Reading a minibinder's interface with a DjlA N-terminal domain

The target is a co-chaperone DjlA N-terminal domain-containing protein from Alteromonadaceae: MLKALKEFLQATLETSSEGELPNVELAATTLLVQLSQSDNQQSNAENAVILRKIKRLFELDDKEAENLFLQAQTQANQAISVFDFTRHVKELDYQLRYQFTEALWKVAYADGVIDPQEEALIRQVSDLIYLSHSDFLKAKMSAQPSA

Our starting design is a three-helix minibinder of 84 residues: SDPAERILYQAALTFILTQLIIFIALLAMLGTKAAEKIIKKARKLKKKVKKAKKAKTPEERVKNLKKIRKKFRKIKKDIRKLIN

The two are predicted to dock like this:
């Protein structure tokens, strides 16, 4: 268990870029590029809009913005999910995957009122973990503090 | 109210929020005193991220994201030290 938890923490950290750009900027830009591609209408005008917005929002110079856009384009072309870092859990024992899902729900309940946004995120992460729907619901119910 | 800028901002915050939830869950499963210290910082940042999602102006979004990214990098650094 301890080794597996450290490996999962390391895998989650590995979404960090070692290069010039933090992984947050790349994840957000990749999603926007994917949306631009989804209707098969990616154009020079649309690319210019993306470049301008990432430059402003992330406070980048021209070179940094171009590098970010190129990396985002590469990830979008490879159809890599920005949440893909969580699918490494699939390689773990089913019991550990269940325990992790239970821990996710405990985090959400620890702040008191469960946030619909947090619930949606936990559902998305759980889909990448490959729990059965019934075990997903069991983990959610067992994590509730009202027992 | 620029759709592309709002999409980028919400995507960046959603990514950070997701990673914070995962980090807190894994750190809680570790159960050490060192992990608990990082959890406290991560929970505070999680609250800031949720509040920041309500920002109304581009200027506010740039300012919020700058502060949140800095704190997030510090939390990741602390976790890296913990597991190495």
């Amino acid at each position: 268990m301890l080794k597996a938890l450290k490996e999962f923490l390391q895998a989650t950290l590995e979404t960090s870029s070692e290069g010039e750009l933090p992984n947050v900027e790349l994840a957000a830009t990749t999603l926007l590029v994917q949306l631009s591609q989804s209707d098969n209408q990616q154009s020079n005008a649309e690319n210019a809009v993306i470049l301008r917005k990432i430059k402003r929002l992330f406070e980048l110079d021209d070179k940094e913005a171009e590098n970010l856009f190129l990396q985002a384009q590469t990830q979008a072309n490879q159809a890599i999910s920005v949440f893909d870092f969580t699918r490494h859990v699939k390689e773990l024992d089913y019991q550990l995957r269940y325990q992790f899902t239970e821990a996710l729900w405990k985090v959400a309940y620890a702040d008191g009122v469960i946030d619909p946004q947090e619930e949606a995120l936990i559902r998305q992460v759980s889909d990448l973990i490959y729990l059965s729907h019934s075990d997903f619901l069991k983990a959610k119910m067992s994590a509730q503090p009202s027992a | 109210s620029d759709p592309a800028e709002r999409i980028l901002y919400q995507a960046a915050l959603t990514f950070i929020l997701t990673q914070l939830i995962i980090f807190i869950a894994l750190l809680a499963m570790l159960g050490t005193k060192a992990a608990e210290k990082i959890i406290k910082k991560a929970r505070k940042l999680k609250k800031k991220v949720k509040k920041a999602k309500k920002a109304k102006t581009p200027e506010e979004r740039v300012k919020n994201l700058k502060k949140i990214r800095k704190k997030f990098r510090k939390i990741k650094k602390d976790i890296r030290k913990l597991i190495n």

The site is mostly helical and largely hydrophobic. The binder's first helix runs across target residues including Leu5, Leu9, Ala28, Leu32, Phe85 and Phe100. Its second helix meets the target's acidic Asp111, Asp115 and Glu118, and its third passes Leu13, Val24, Glu25 and Leu57. Every structure and binding effect here, however plausible, is computed rather than measured. Each trial makes one swap in the binder and compares it with the working design, the best version up to that point.

We begin with M29Y, in the first helix, and predicted binding is reduced. Methionine lies among the target's Leu5, Leu96, Gln99, Phe100 and Ala103. Tyrosine gains a hydrogen bond to the Gln99 backbone but gives up Leu96 and Phe100. A flexible chain seems to suit this hollow better than a rigid ring, so Met29 stays.

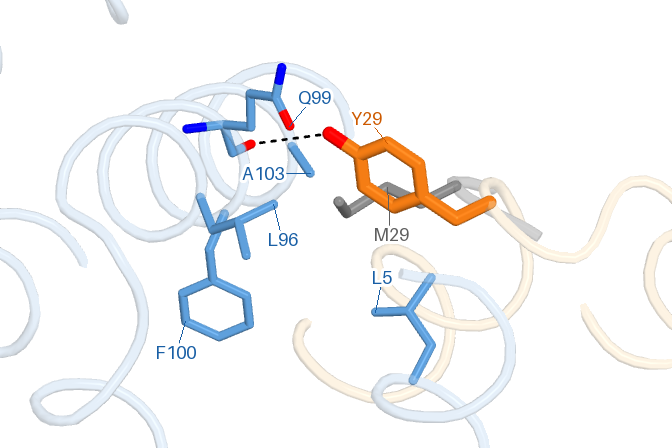
M29Y beside target Leu5, Leu96, Gln99, Phe100 and Ala103, with the old side chain in gray, the new one in orange and target residues in blue. In every panel, a dashed line is a polar contact in that particular model; only those that persist from model to model count as bonds in the text.

With A12T, also in the first helix, computed binding goes down. Alanine only grazes the target's Val24, Ala28 and Phe58, whereas threonine rests against Phe58. Several other contacts rearrange, and the binder's Phe15 leaves target Asn23. Perhaps a branched, partly polar side chain nudges the helix out of its preferred seat.

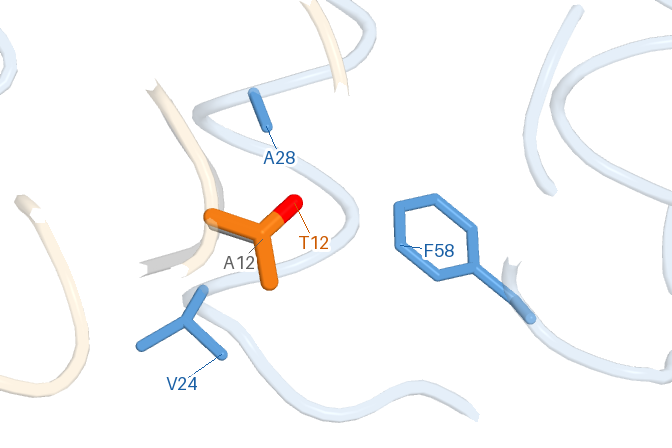
A12T near target Val24, Ala28 and Phe58.

A4M, near the start of that helix, is predicted to be tolerated. Alanine hardly reaches the target, while methionine extends to its Leu32, Glu46, Val49, Ile50 and Lys53. Meanwhile the binder's Ile7 loses target Leu35. The added contact brings no clear benefit, and we keep alanine.

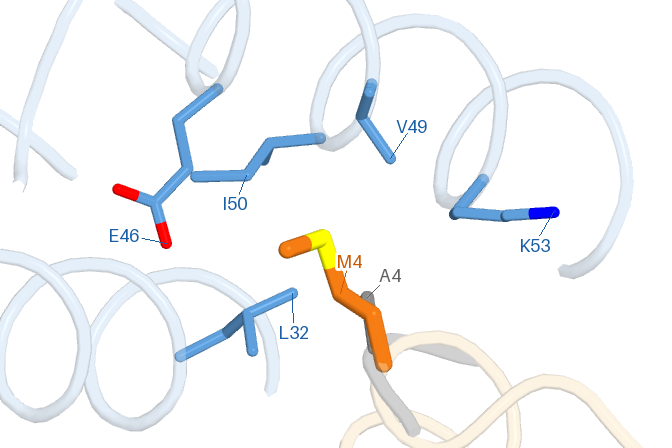
A4M with target Leu32, Glu46, Val49, Ile50 and Lys53.

Further along the helix, L26E underperforms in silico. Leucine sits against the target's Phe8, Leu9 and Phe100. Glutamate keeps those neighbours and adds a hydrogen bond to target Thr12, but that probably cannot repay the cost of taking a charge out of water and into oily surroundings.

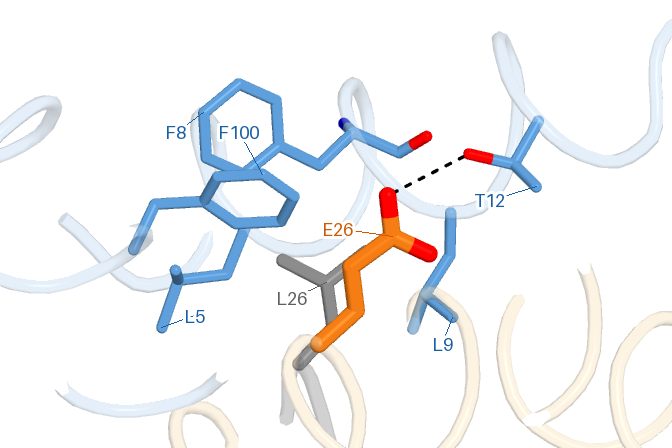
L26E among target Phe8, Leu9, Thr12 and Phe100.

I22L, one turn earlier, is predicted to be damaging. Both side chains touch the target's Phe85 and Phe100, and leucine also reaches Thr12. Elsewhere, the binder's Leu17 and Thr18 lose target Leu121 and Phe83, respectively. Since the two side chains are isomers, shape is the likely issue: moving the branch may alter how the helix settles.

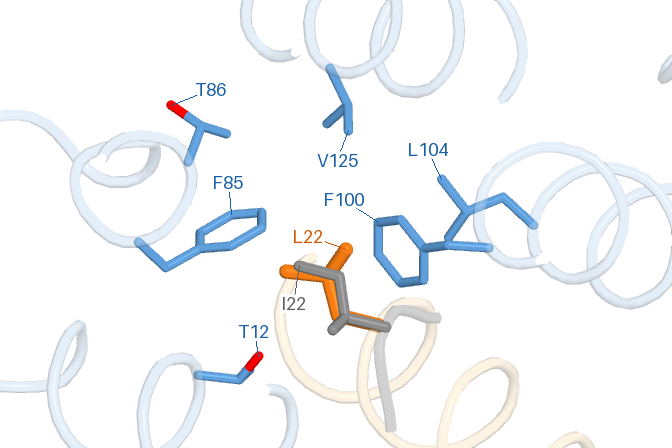
I22L near target Thr12, Phe85 and Phe100.

Moving to the third helix, we try R69L, and predicted binding is improved. Arginine forms a salt bridge with the target's Glu25; leucine gives that up and leans on the target's Val24. An exposed salt bridge competes with water and is often worth little, so covering a hydrophobic side chain may be the better trade. The working design now carries R69L.

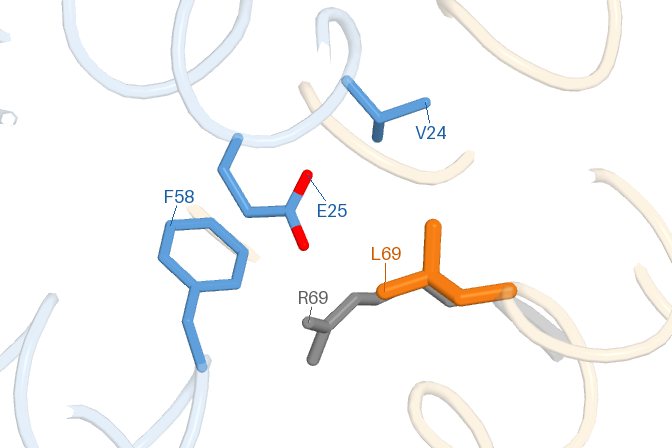
R69L beside target Val24, Glu25 and Phe58.

Back in the first helix, L26F lowers computed binding. Phenylalanine retains leucine's partners, the target's Phe8, Leu9 and Phe100, and adds Leu5. The contacts alone do not explain the decline. Taken with the glutamate result, it suggests that this position needs both a nonpolar side chain and something like leucine's size and shape.

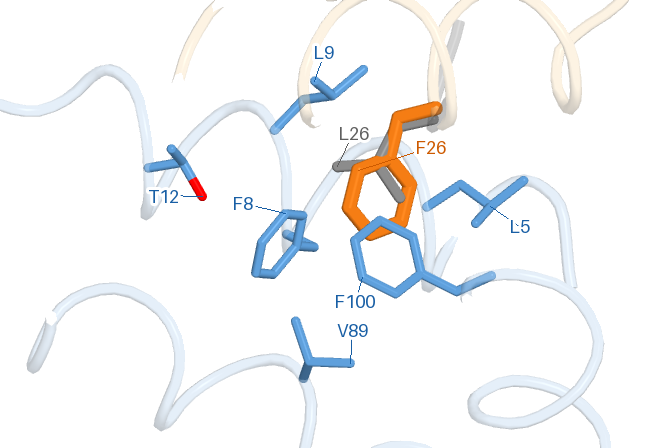
L26F among target Leu5, Phe8, Leu9 and Phe100.

For K76H, in the third helix, predicted binding is essentially unchanged. Lysine lies against the target's Leu13. Histidine does too, while hydrogen bonding to that residue's backbone and touching target Pro22. These additions along the target's loops yield no clear gain, and the swap is not adopted.

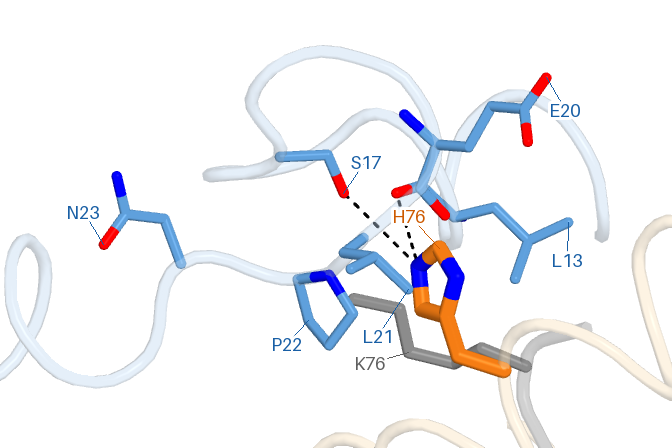
K76H near target Leu13, Pro22 and Asn23.

L8V shortens a side chain in the first helix, and it underperforms in silico. Leucine spans the target's Ala28, Thr29, Leu32, Lys53 and Ile54. Valine holds Ala28 and Leu32 but trades the rest for Leu57 and Phe58. It probably fills this groove less well, and valine is also less comfortable in a helix.

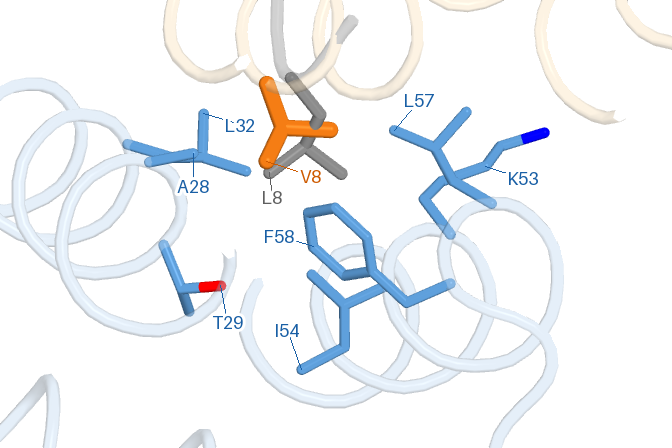
L8V with target Ala28, Thr29, Leu32, Lys53, Ile54, Leu57 and Phe58.

At the binder's amino-terminal tip, D2I is predicted to be tolerated. Aspartate makes a salt bridge with the target's Lys53, whereas isoleucine has no lasting contact with the target. This peripheral charge pair therefore looks dispensable, though with nothing gained, Asp2 remains.

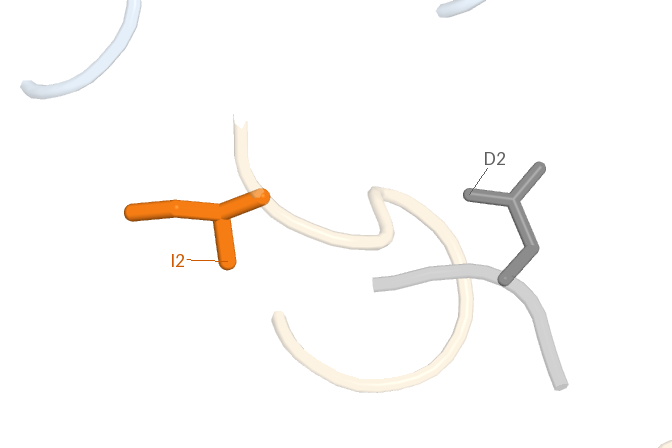
D2I, with the old binder laid onto the new pose and no target residue close enough to be drawn.

A11L, in the first helix, leaves computed binding about where it was. Alanine touches the target's Ala28, and leucine extends to Leu31 and Leu32 as well. There appears to be room for a larger hydrophobic group here, but no evident reward for supplying one, so the working design is unaltered.

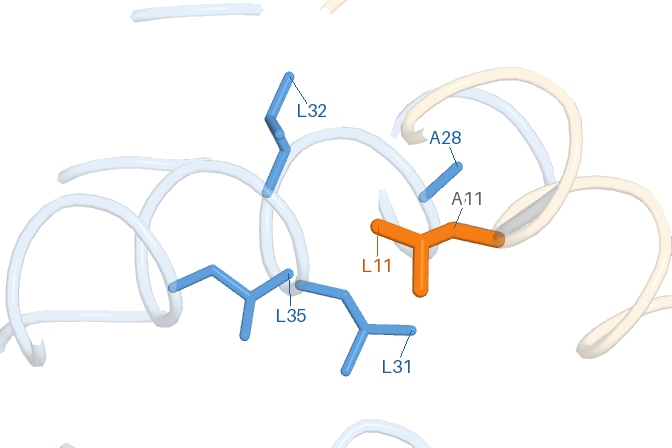
A11L beside target Ala28, Leu31, Leu32 and Leu35.

With L30F, at the far end of that helix, predicted binding is reduced. Leucine meets the target's Leu5 and Leu9, and phenylalanine adds Leu2 and Lys6. Far away, the salt bridge between binder Lys66 and target Glu59 disappears. The bulkier ring may shift the binder slightly, although the contacts leave the cause uncertain.

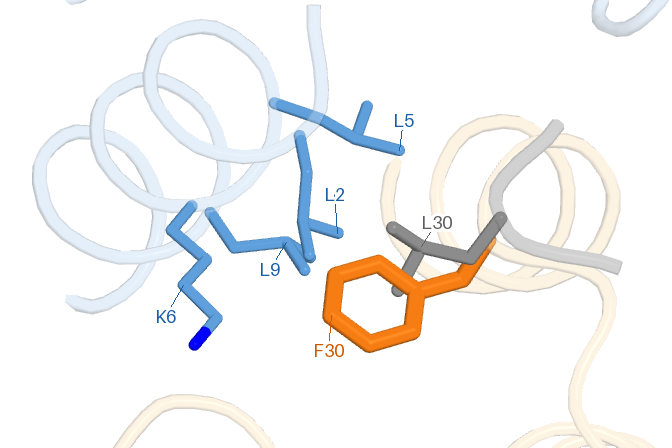
L30F against target Leu2, Leu5, Lys6 and Leu9.

A12D revisits an earlier position and is predicted to be severely damaging. Alanine sits just within reach of the target's Val24, Ala28 and Phe58; with aspartate, no reliable bound arrangement emerges, so we have no new contacts to read. A charge facing that nonpolar patch is plausibly very costly. Together with threonine, it argues for keeping this position small and nonpolar.

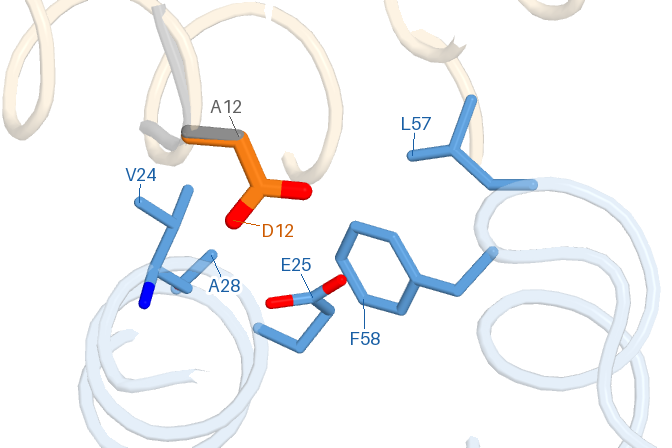
The A12D variant laid onto the earlier design's pose, near target Val24, Glu25, Ala28, Leu57 and Phe58.

Q19S falls midway along the first helix, and computed binding goes down. Glutamine donates a hydrogen bond to the backbone of the target's Thr12. Serine makes no persistent contact, and the binder's neighbouring Thr18 loses target Phe83. Serine is polar too, so the missing ingredient is probably reach.

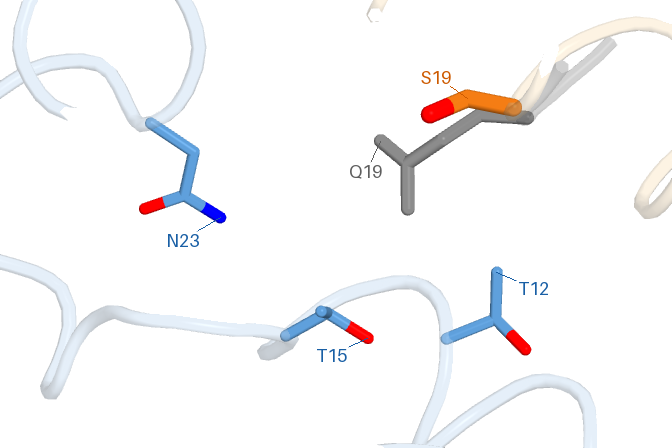
Q19S near target Thr12, Thr15 and Asn23.

Next door, T18L is predicted to be tolerated. Threonine and leucine both contact the target's Phe83 and Leu121, and in the variant the binder's Thr14 gains a hydrogen bond to target Gln117. Either side chain seems able to cover this patch, and we stay with threonine.

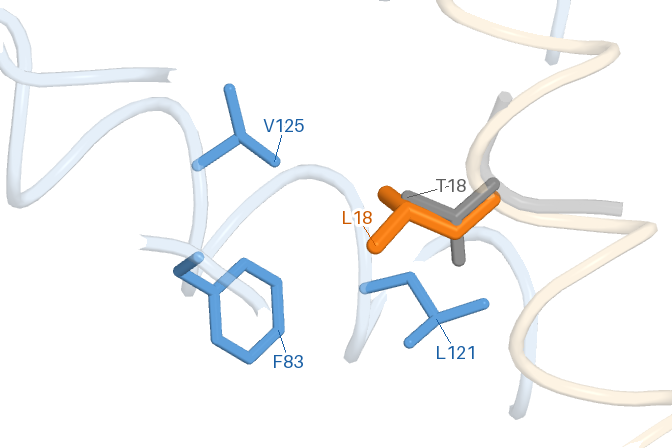
T18L with target Phe83, Leu121 and Val125.

In the third helix, L65P is predicted to be damaging. Leucine nestles against the target's Leu57 and Phe58, while proline only brushes Leu57. The binder's Tyr9 and Val62 also lose Leu57. Proline lacks the backbone hydrogen that a helix relies on, so local distortion may compound the loss of hydrophobic contact.

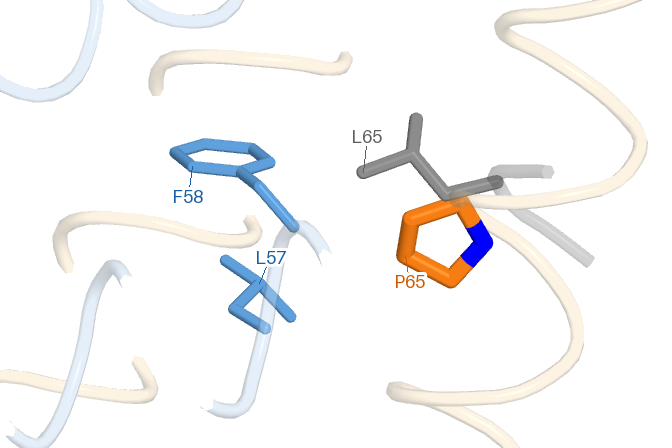
L65P beside target Leu57 and Phe58.

K76N, in the same helix, outperforms the working design in silico by a wide margin. Asparagine keeps lysine's contact with the target's Leu13 and adds a hydrogen bond to the backbone of target Glu14. Elsewhere, the binder's Phe15 gains target Phe83 and Phe85, and its Gln19 gains Phe85, though its Thr18 loses Leu121. Histidine also removed the charge and bonded to the backbone, without benefit, so neither feature is enough by itself. The short amide may fit this loop in a way that lets the first helix seat better. K76N joins R69L in the working design.

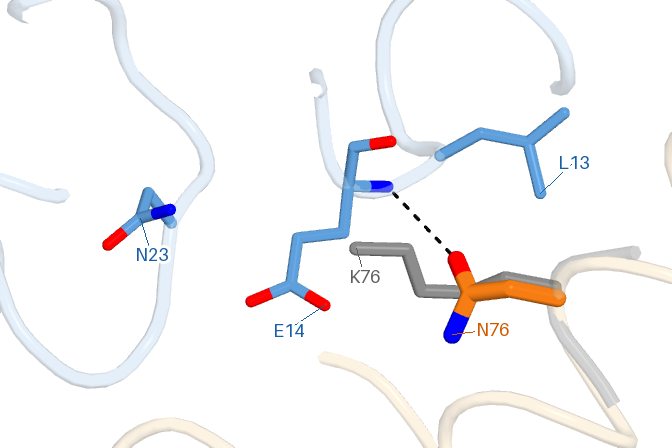
K76N next to target Leu13, Glu14 and Asn23.

With E5D, early in the first helix, predicted binding is effectively unchanged. Glutamate lies against the target's Lys53; the shorter aspartate keeps that contact and forms a salt bridge with it. As at position 2, pairing with this lysine seems to matter little, and Glu5 is retained.

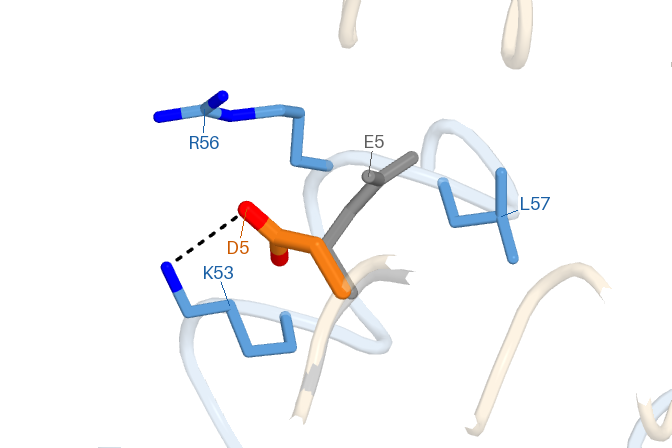
E5D near target Lys53, Arg56 and Leu57.

The best design overall is thus R69L+K76N, with a confidently modelled interface and predicted binding far better than at the start: SDPAERILYQAALTFILTQLIIFIALLAMLGTKAAEKIIKKARKLKKKVKKAKKAKTPEERVKNLKKILKKFRKINKDIRKLIN

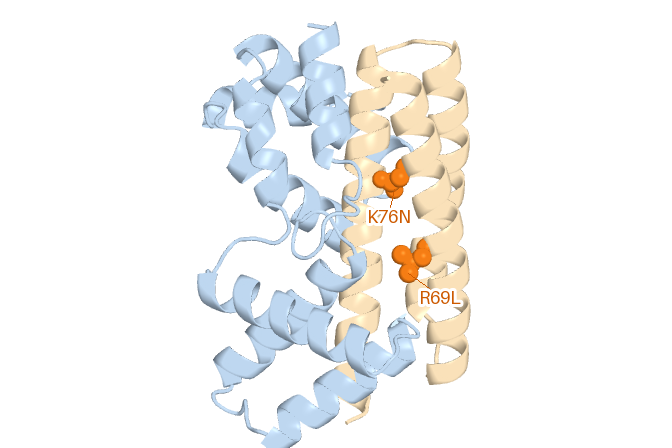
The whole final complex, with the target in pale blue, the binder in pale orange and the side chains changed by R69L+K76N as orange spheres.

So what does this target want? The predictions favor a long hydrophobic helix with closely fitted side chains. Binder Leu8 fills the groove by target Ala28, Leu32 and Ile54, while binder Ile22, Leu26, Met29 and Leu30 cover the surface formed by target Leu5, Phe8, Leu9, Phe85 and Phe100. Binder position 12 does best as a small alanine, and position 19 as a glutamine long enough to reach the target's backbone. Binder Phe15 and the second helix's salt bridges also feature in the final model, but no swap tests them.

On the third helix, the predictions favor leucine at 65 against target Leu57 and Phe58, leucine at 69 against target Val24, and asparagine at 76 beside the target's Leu13 and Glu14. Binder positions 2, 4, 5, 11 and 18 accept the alternatives tried without clear gain. The changes to avoid, on this computed evidence, are acids at 12 or 26, threonine at 12, aromatic rings at 26, 29 or 30, shorter side chains at 8 or 19, leucine at 22 and proline at 65. Additional contacts alone are a poor guide; the shape of a side chain and the chemistry around it appear to matter more.